A phenylalanine on a loop of the target, a DinB family protein from an Armatimonadota bacterium, is the most distinctive residue of this site. Around it lie more loop residues and helices bearing both charged and nonpolar side chains. The binder is a 93-residue minibinder.

Target sequence: MDRTIVAEALKQVWEGDDIPAPASLLRMAAAQAAEKLPGTPYSILTNLAHAEFWQRIWLNRLQGIRASSFMEDWRVPHAEEWPVVRRAFLTGMEQAMAMASAKQLNHKMKSDSVAVATLLNIVVHSSYHLGQINVLKRMQRLQKQSKG

Starting binder sequence: MSFDEKVEELYKDFIKFLEEMGLLSKGDISLVRYGFSYYYSIKGDKLEKEGKTPLEVFETIVKKVASSDFILPDKEVRKKLKKLLELFKKKIS

The two are predicted to dock like this:
């Protein structure tokens, strides 16, 4: 798989031409992020924590670091965690872009092919959950309009 | 028990200790939980390979959390956590 294409995909997600840029999309108060709307399984904060959980695992695998965590996938974070989860996710995206764009792909996986596939997982999984977050923000806006 | 399990036991005991002491809010304790998980996932393997014991790794990670304005932006919370780590170490020694 051409690493340049994965690097370009990461850049497109980060800059937000075709989809909202993560830094802009994730700009919100902790209370909004933690709000769980009726009929939805997860808040914005829970969605992002899930995305960051897997992003961290994949980045660790790329670096040959044991992908171990004492936290559950799909945990329900306390609202005060919003700023740190947001910053960790954005930092992880920057790290993935730097790895994909580097002159040489420095990794500790079995092969370049597996490493590139792992970077692609970060693109796909992050975009999926950013899309869910975008929908949740619109639902919150629509709910406020209907009350108001 | 595995190395990870020994560190996790210390971590769980420490969180329970923080809850019992009542000096940190539930939100601040939640940040400590996240910060420990975050830095352990990054640093734990390296520290183990350097020959650190589970207790030494646990302490190093808590100290990293307690010095991190990224995890704990409130300086008073960081100071309280440093003190609470030393009290916990005395309790378990």
């Amino acid at each position: 798989m051409d690493r340049t294409i994965v690097a370009e995909a990461l850049k497109q997600v980060w800059e937000g031409d075709d989809i909202p840029a993560p830094a802009s999309l994730l700009r919100m108060a902790a209370a909004q992020a933690a709000e769980k709307l009726p009929g939805t399984p997860y808040s914005i904060l829970t969605n992002l924590a899930h995305a960051e959980f897997w992003q961290r695992i994949w980045l660790n695998r790329l670096q040959g670091i044991r992908a171990s965590s004492f936290m559950e996938d799909w945990r329900v974070p306390h609202a005060e965690e919003w700023p740190v989860v947001r910053r960790a996710f954005l930092t992880g995206m920057e790290q993935a872009m730097a790895m994909a764009s580097a002159k040489q792909l420095n990794h500790k996986m079995k092969s370049d092919s597996v490493a590139v596939a792992t970077l692609l997982n970060i693109v796909v999984h992050s975009s999926y959950h950013l899309g869910q977050i975008n929908v949740l923000k619109r639902m919150q806006r629509l709910q406020k309009q209907s009350k108001g | 028990m595995s190395f990870d399990e020994k560190v996790e036991e210390l971590y769980k005991d420490f969180i329970k200790f923080l809850e019992e002491m009542g000096l940190l809010s539930k939100g601040d304790i939640s940040l400590v939980r996240y910060g420990f998980s975050y830095y352990y996932s990054i640093k734990g393997d390296k520290l183990e390979k350097e020959g650190k014991t589970p207790l030494e790794v646990f302490e190093t990670i808590v100290k990293k959390v307690a010095s991190s304005d990224f995890i704990l932006p409130d300086k008073e919370v960081r100071k309280k956590l440093k003190k609470l780590l030393e009290l916990f170490k005395k309790k378990i020694s």

All structures here are models, and every effect on binding comes from a computed interface score, with no experiment behind it. Each candidate is made from, and compared with, the best design so far, called the template.

What follows from mutating the binder's aspartate 4 to tyrosine and glycine 27 to serine? Asp4, in the first helix, forms a salt bridge with target Arg66 and a hydrogen bond to Ser68, while Gly27, in the second, only grazes the target's His78 and Glu80. Predicted affinity falls sharply, and the template stays. Tyr4 meets target Phe70 and Ser27 meets Glu80, but the old bonds of Asp4 disappear, as do the links from binder Val7 to Phe70, Ser37 to Arg56 and Asp45 to Arg66. The bulky ring may displace its neighbours, though the two mutations cannot be judged separately.

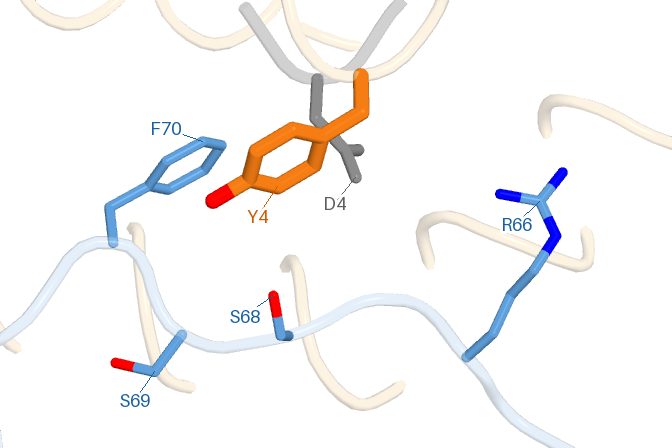
Aspartate 4 to tyrosine beside target Arg66, Ser68, Ser69 and Phe70, with the old side chain gray, the new one orange and target residues blue. In every panel, a dashed line is a polar contact in that particular model; the discussion ignores those that don't recur across predictions.

How does glutamate 8 to glutamine fare? Glu8, in the binder's first helix, rests against target Phe70. The candidate is inferior by the score and is dropped. Gln8 touches the same ring, while binder Ser37 loses a hydrogen bond to target Arg56. The contacts at position 8 itself offer no explanation.

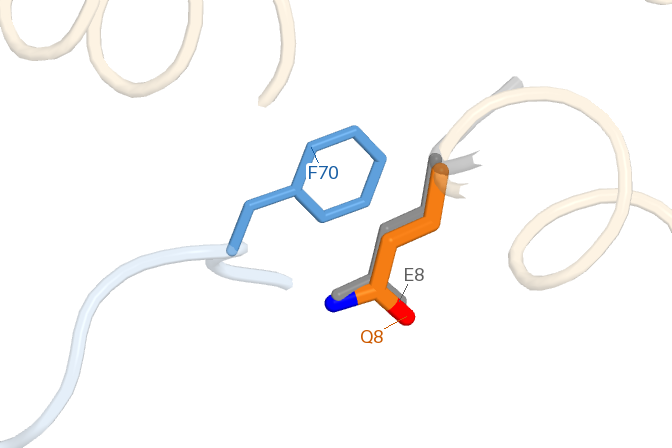
Glutamate 8 to glutamine beside target Phe70.

What about aspartate 45 to glutamine, in the binder's second helix? Asp45 lies against target Arg66 and forms a salt bridge with it. The modelled interaction gets stronger, and this candidate becomes the template. Gln45 hydrogen-bonds to Arg66, reaches the backbone of the target's Gly64 and Arg66, and touches Ile65, although binder Tyr40 loses its bond to Arg66. A longer side chain that both donates and accepts hydrogen bonds probably fits this loop better than a short acid.

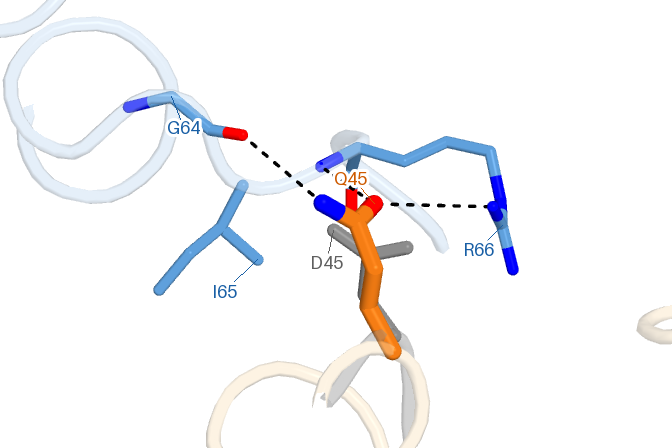
Aspartate 45 to glutamine with target Gly64, Ile65 and Arg66.

What is the effect of serine 30 to lysine? Early in the binder's second helix, Ser30 sits against the target's His78 and Glu81 and hydrogen-bonds to the latter. This candidate is expected to be a much weaker binder and is set aside. Lys30 bonds to His78 but loses Glu81, despite their opposite charges, and binder Gln45 lets go of the target's Gly64 backbone. There may be too little room for a long side chain.

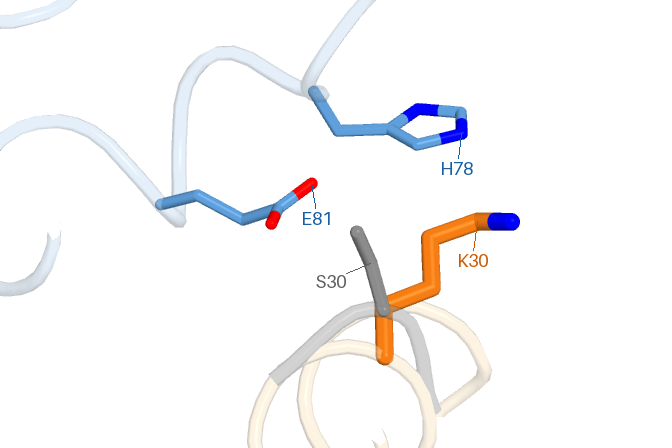
Serine 30 to lysine near target His78 and Glu81.

Suppose glutamate 8 to lysine is combined with serine 37 to aspartate: what then? Binder Glu8 touches target Phe70, while Ser37, midway along the second helix, touches Met71 and has a backbone-mediated hydrogen bond with Arg56. Predicted affinity rises, and both mutations enter the template. Lys8 still meets Phe70. Asp37 keeps the serine's contacts, adds a salt bridge with Arg56, and hydrogen-bonds to Ser69 and the Phe70 backbone. Binder Tyr34 also reaches target Met71. An acid bridging the arginine and the loop is a plausible reason, but neither mutation is tested alone.

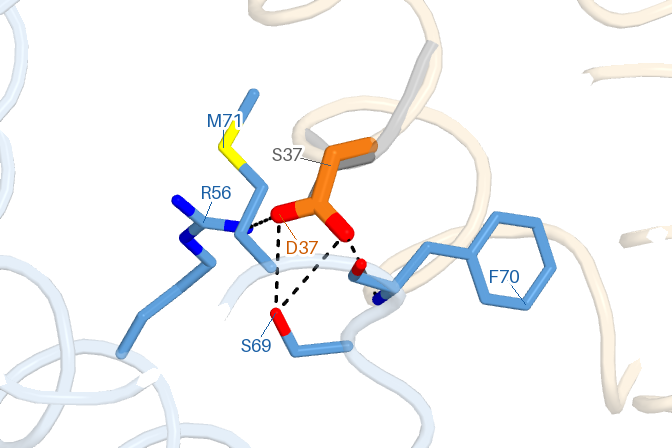
Serine 37 to aspartate among target Arg56, Ser69, Phe70 and Met71.

How does serine 30 to alanine compare? In the current template, Ser30 contacts the target's His78 and Glu81 without a hydrogen bond. The mutation is predicted to be beneficial and is carried forward. Ala30 keeps both neighbours, binder Tyr34 gains contact with target Ala88, and the binder's own Phe70 gains a backbone-mediated hydrogen bond with target Arg87. Alanine is small, favors helices and has no hydroxyl to satisfy, so it may let the surfaces settle together where lysine does not.

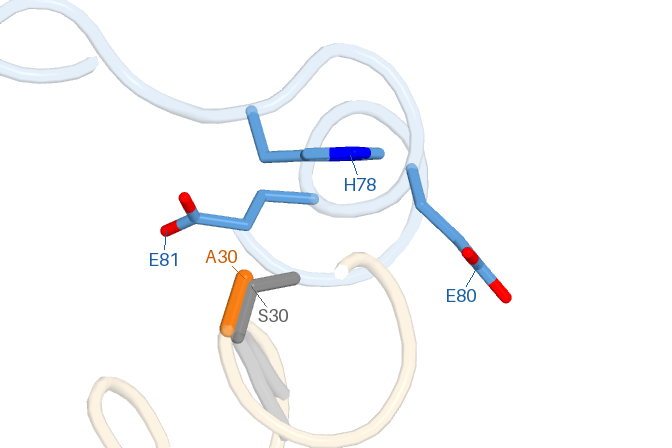
Serine 30 to alanine beside target His78, Glu80 and Glu81.

What comes of pairing serine 41 to alanine with phenylalanine 70 to tyrosine? Ser41, in the binder's second helix, hydrogen-bonds to target Arg56 and, through backbone, to Asn60. The binder's Phe70, in a loop, lies on the target's Val84, Arg87 and Ala88. The modelled interaction gets weaker, so neither mutation is kept. Ala41 merely brushes the target, while Tyr70 touches Arg87 and bonds to the backbone of Val84 and Ala88. The binder's Tyr34, Tyr38 and Tyr40 also lose contacts. Either removing the serine hydroxyl or adding one at a largely nonpolar patch could be responsible.

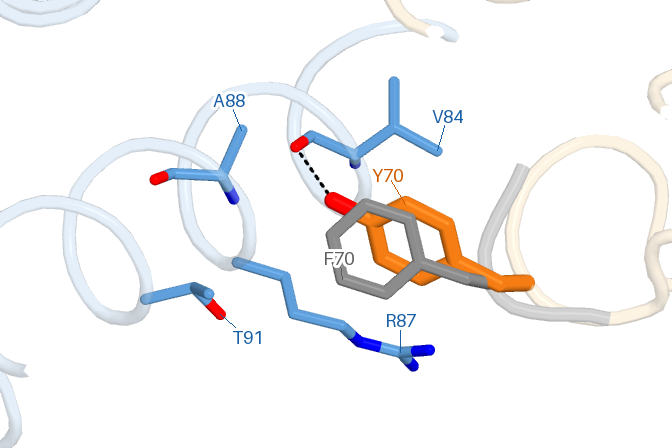
Phenylalanine 70 to tyrosine near target Val84, Arg87, Ala88 and Thr91.

What does tyrosine 38 to glutamine do? From the binder's second helix, Tyr38 leans on the target's Arg56 and Ala88. Predicted affinity falls, and the tyrosine stays. Gln38 still touches Arg56 and gains a hydrogen bond to Glu52, but it and binder Tyr34 both lose Ala88. Binder Ser41 trades its bond to target Arg56 for one to Asn60. The broad ring probably fills this space in a way that new polar bonds cannot replace.

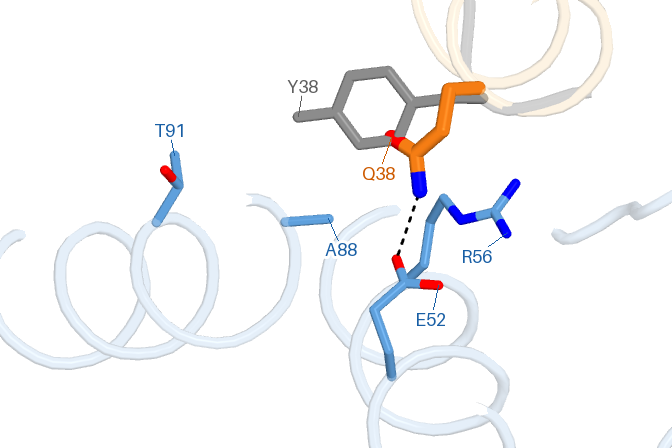
Tyrosine 38 to glutamine with target Glu52, Arg56, Ala88 and Thr91.

And phenylalanine 36 to leucine together with serine 41 to glutamate? In the binder's second helix, Phe36 contacts target Phe70, and Ser41 bonds to Arg56 and Asn60. This candidate is expected to be a weaker binder than the template, which stands. Leu36 has no lasting contact with the target. Glu41 forms a salt bridge with Arg56 and bonds to the backbone of Ser68 and Ser69, but binder Asp37 and Gln45 lose backbone-mediated bonds. The missing aromatic contact, crowding by the glutamate, or both may outweigh the gains.

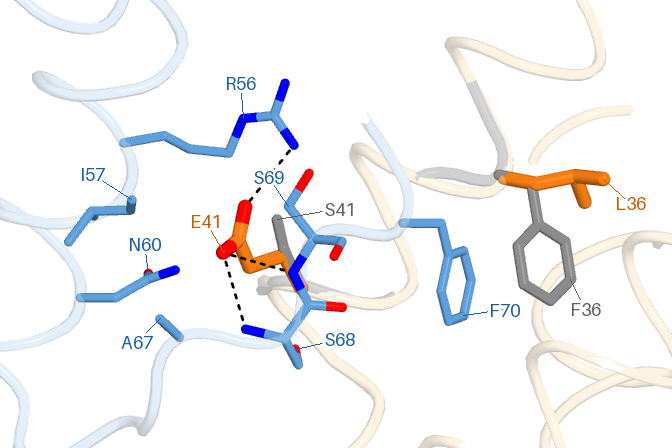
Serine 41 to glutamate and phenylalanine 36 to leucine, with target residues including Arg56, Asn60, Ser68, Ser69 and Phe70.

What happens with aspartate 4 to arginine? Binder Asp4 currently forms a salt bridge with target Arg66. The mutation is predicted to be neutral and is not adopted. Arg4 gives up the bridge, bonds to the backbone of the target's Ser68 and Ser69, and lies against Ser68 and Phe70. These contacts seem to compensate, which suggests that losing the bridge does not by itself explain the earlier tyrosine candidate.

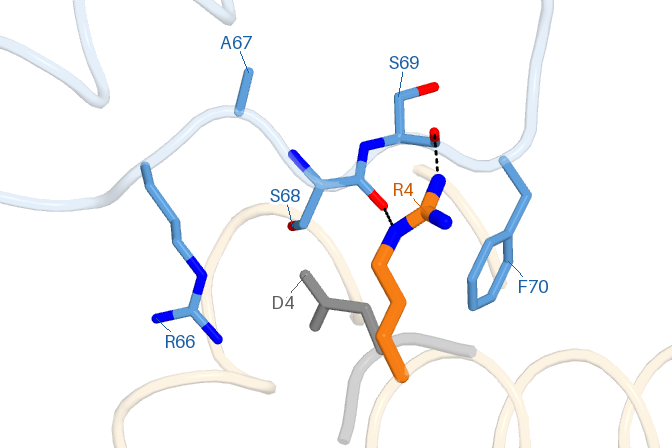
Aspartate 4 to arginine along the target loop from Arg66 to Phe70.

Where do valine 57 to alanine and phenylalanine 70 to tryptophan lead? Val57, in the binder's third helix, has no persistent target contact, while binder Phe70 covers the target's Val84, Arg87 and Ala88. Predicted affinity is about the same, and the template is retained. Ala57 is likewise out of contact. Trp70 keeps Val84 and Arg87 but loses Ala88 and the backbone-mediated bond. A larger ring appears tolerated here, at least alongside Ala57.

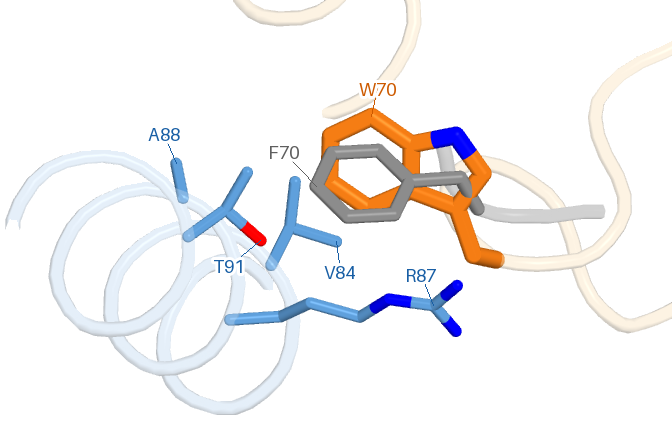
Phenylalanine 70 to tryptophan near target Val84, Arg87, Ala88 and Thr91.

How does the score respond to aspartate 69 to asparagine? This binder loop residue only skims target Arg87. The candidate is level with the template by the score and does not replace it. Asn69 makes no consistent target contact, so the charge at this fringe probably contributes little.

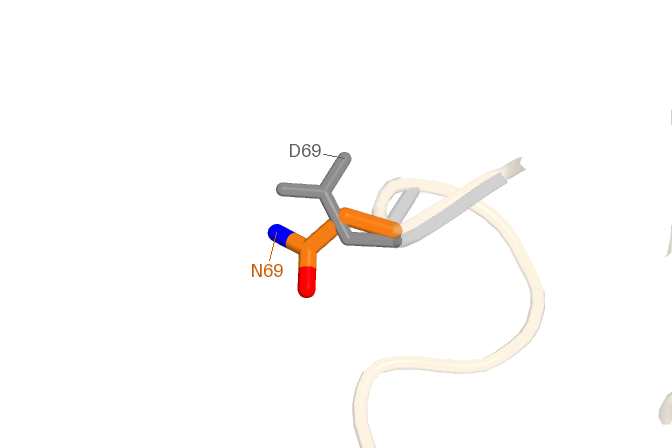
Aspartate 69 to asparagine, with no target residue close enough to draw.

What of aspartate 28 to asparagine with tyrosine 34 to phenylalanine, both in the binder's second helix? Asp28 sits near the like-charged target Glu80. Tyr34 hydrogen-bonds to target Glu52 and nestles among Met71, Val84, Val85 and Ala88. The modelled interaction is essentially unchanged, and so the template stays. Asn28 hardly reaches Glu80, and Phe34 keeps the nonpolar contacts without the hydrogen bond. Either both changes matter little, or relief of the repulsion offsets the lost bond.

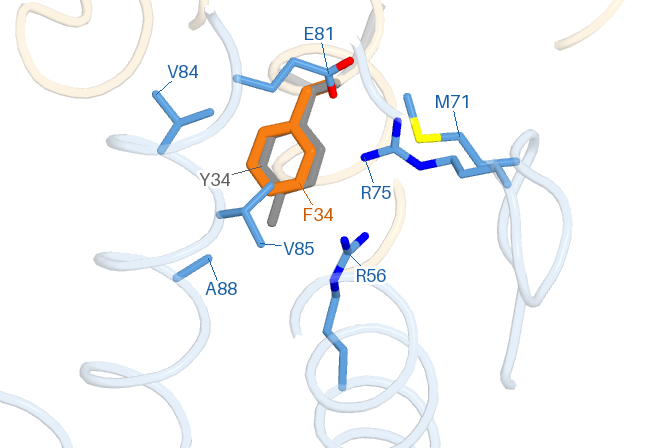
Tyrosine 34 to phenylalanine among target residues including Met71, Val84, Val85 and Ala88.

What results from glutamine 45 to arginine? Binder Gln45 hydrogen-bonds to target Arg66 and to the backbone of Gly64 and Arg66. The mutation is predicted to be deleterious, and glutamine remains. Arg45 makes only glancing contact with the loop, and the binder's Asp4 and Glu48 both lose their salt bridges with Arg66, though Asp4 gains a bond to Ser68. The added positive charge probably pushes the target's arginine away from its partners.

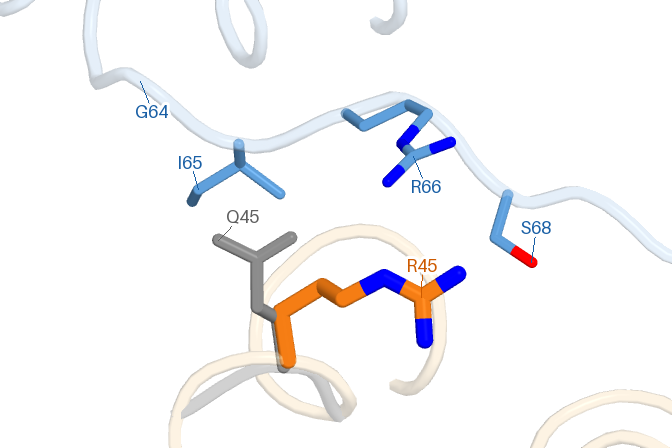
Glutamine 45 to arginine near target Gly64, Ile65, Arg66 and Ser68.

How does aspartate 4 to glutamate turn out? Binder Asp4 is paired with target Arg66 in a salt bridge. Predicted affinity holds roughly steady, and the aspartate is kept. Glu4 preserves the bridge, bonds to Ser68 and touches the target's Phe70. However, binder Glu48 loses Arg66, Gln45 loses Gly64 and Tyr40 loses Ser68, so gains and losses may cancel.

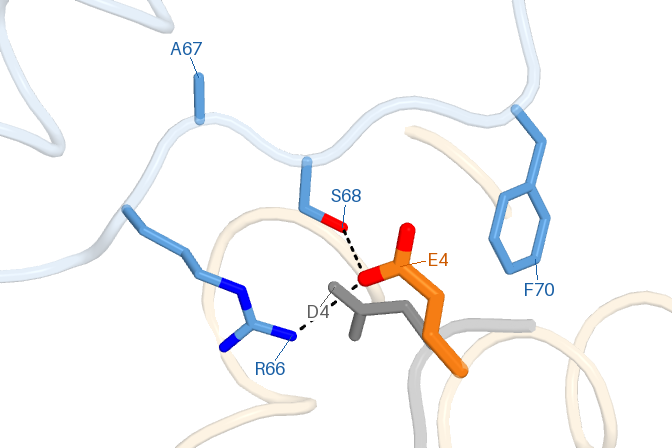
Aspartate 4 to glutamate with target Arg66, Ala67, Ser68 and Phe70.

The best design overall carries glutamate 8 to lysine, serine 30 to alanine, serine 37 to aspartate and aspartate 45 to glutamine. It is far superior to the start by the score, and its interface is predicted with confidence.

Final binder sequence: MSFDEKVKELYKDFIKFLEEMGLLSKGDIALVRYGFDYYYSIKGQKLEKEGKTPLEVFETIVKKVASSDFILPDKEVRKKLKKLLELFKKKIS

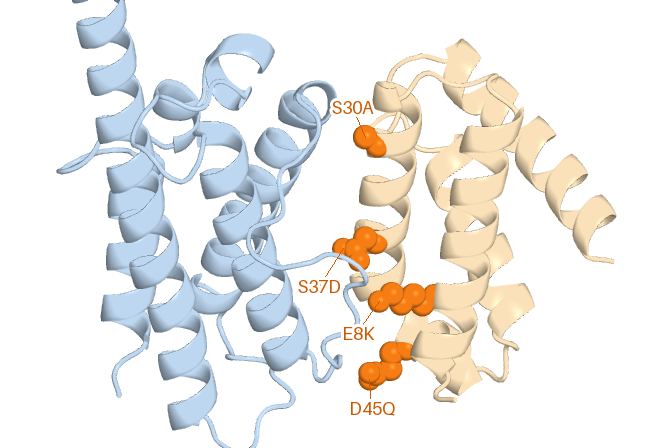
The final complex, with the target pale blue, the binder pale orange and side chains that differ from the start as orange spheres.

The predictions favor a binder whose second helix carries most of the interface. Target Phe70 is enclosed by the binder's Val7, Lys8, Tyr11, Phe36 and Tyr40. The target surface around Val84 and Ala88 takes Leu31 and aromatic rings at binder positions 34, 38 and 70. Target Arg56 appears best served by aspartate at binder position 37 and serine at 41, although that evidence comes from paired mutations. The target's Gly64 to Arg66 loop prefers glutamine at binder position 45, with Glu48 and Asp4 supplying nearby negative charge. Binder position 30, facing the target's His78 and Glu81, does best with a small alanine, while position 4 tolerates long polar side chains of either charge.

The predictions argue against lysine at binder position 30, arginine at 45, glutamine at 8 and exchanging the ring at 38 for glutamine. They also cast doubt on tyrosine at 4 and leucine at 36, each seen only in a pair. A new hydrogen bond or salt bridge is expected to help mainly when the surrounding contacts survive it.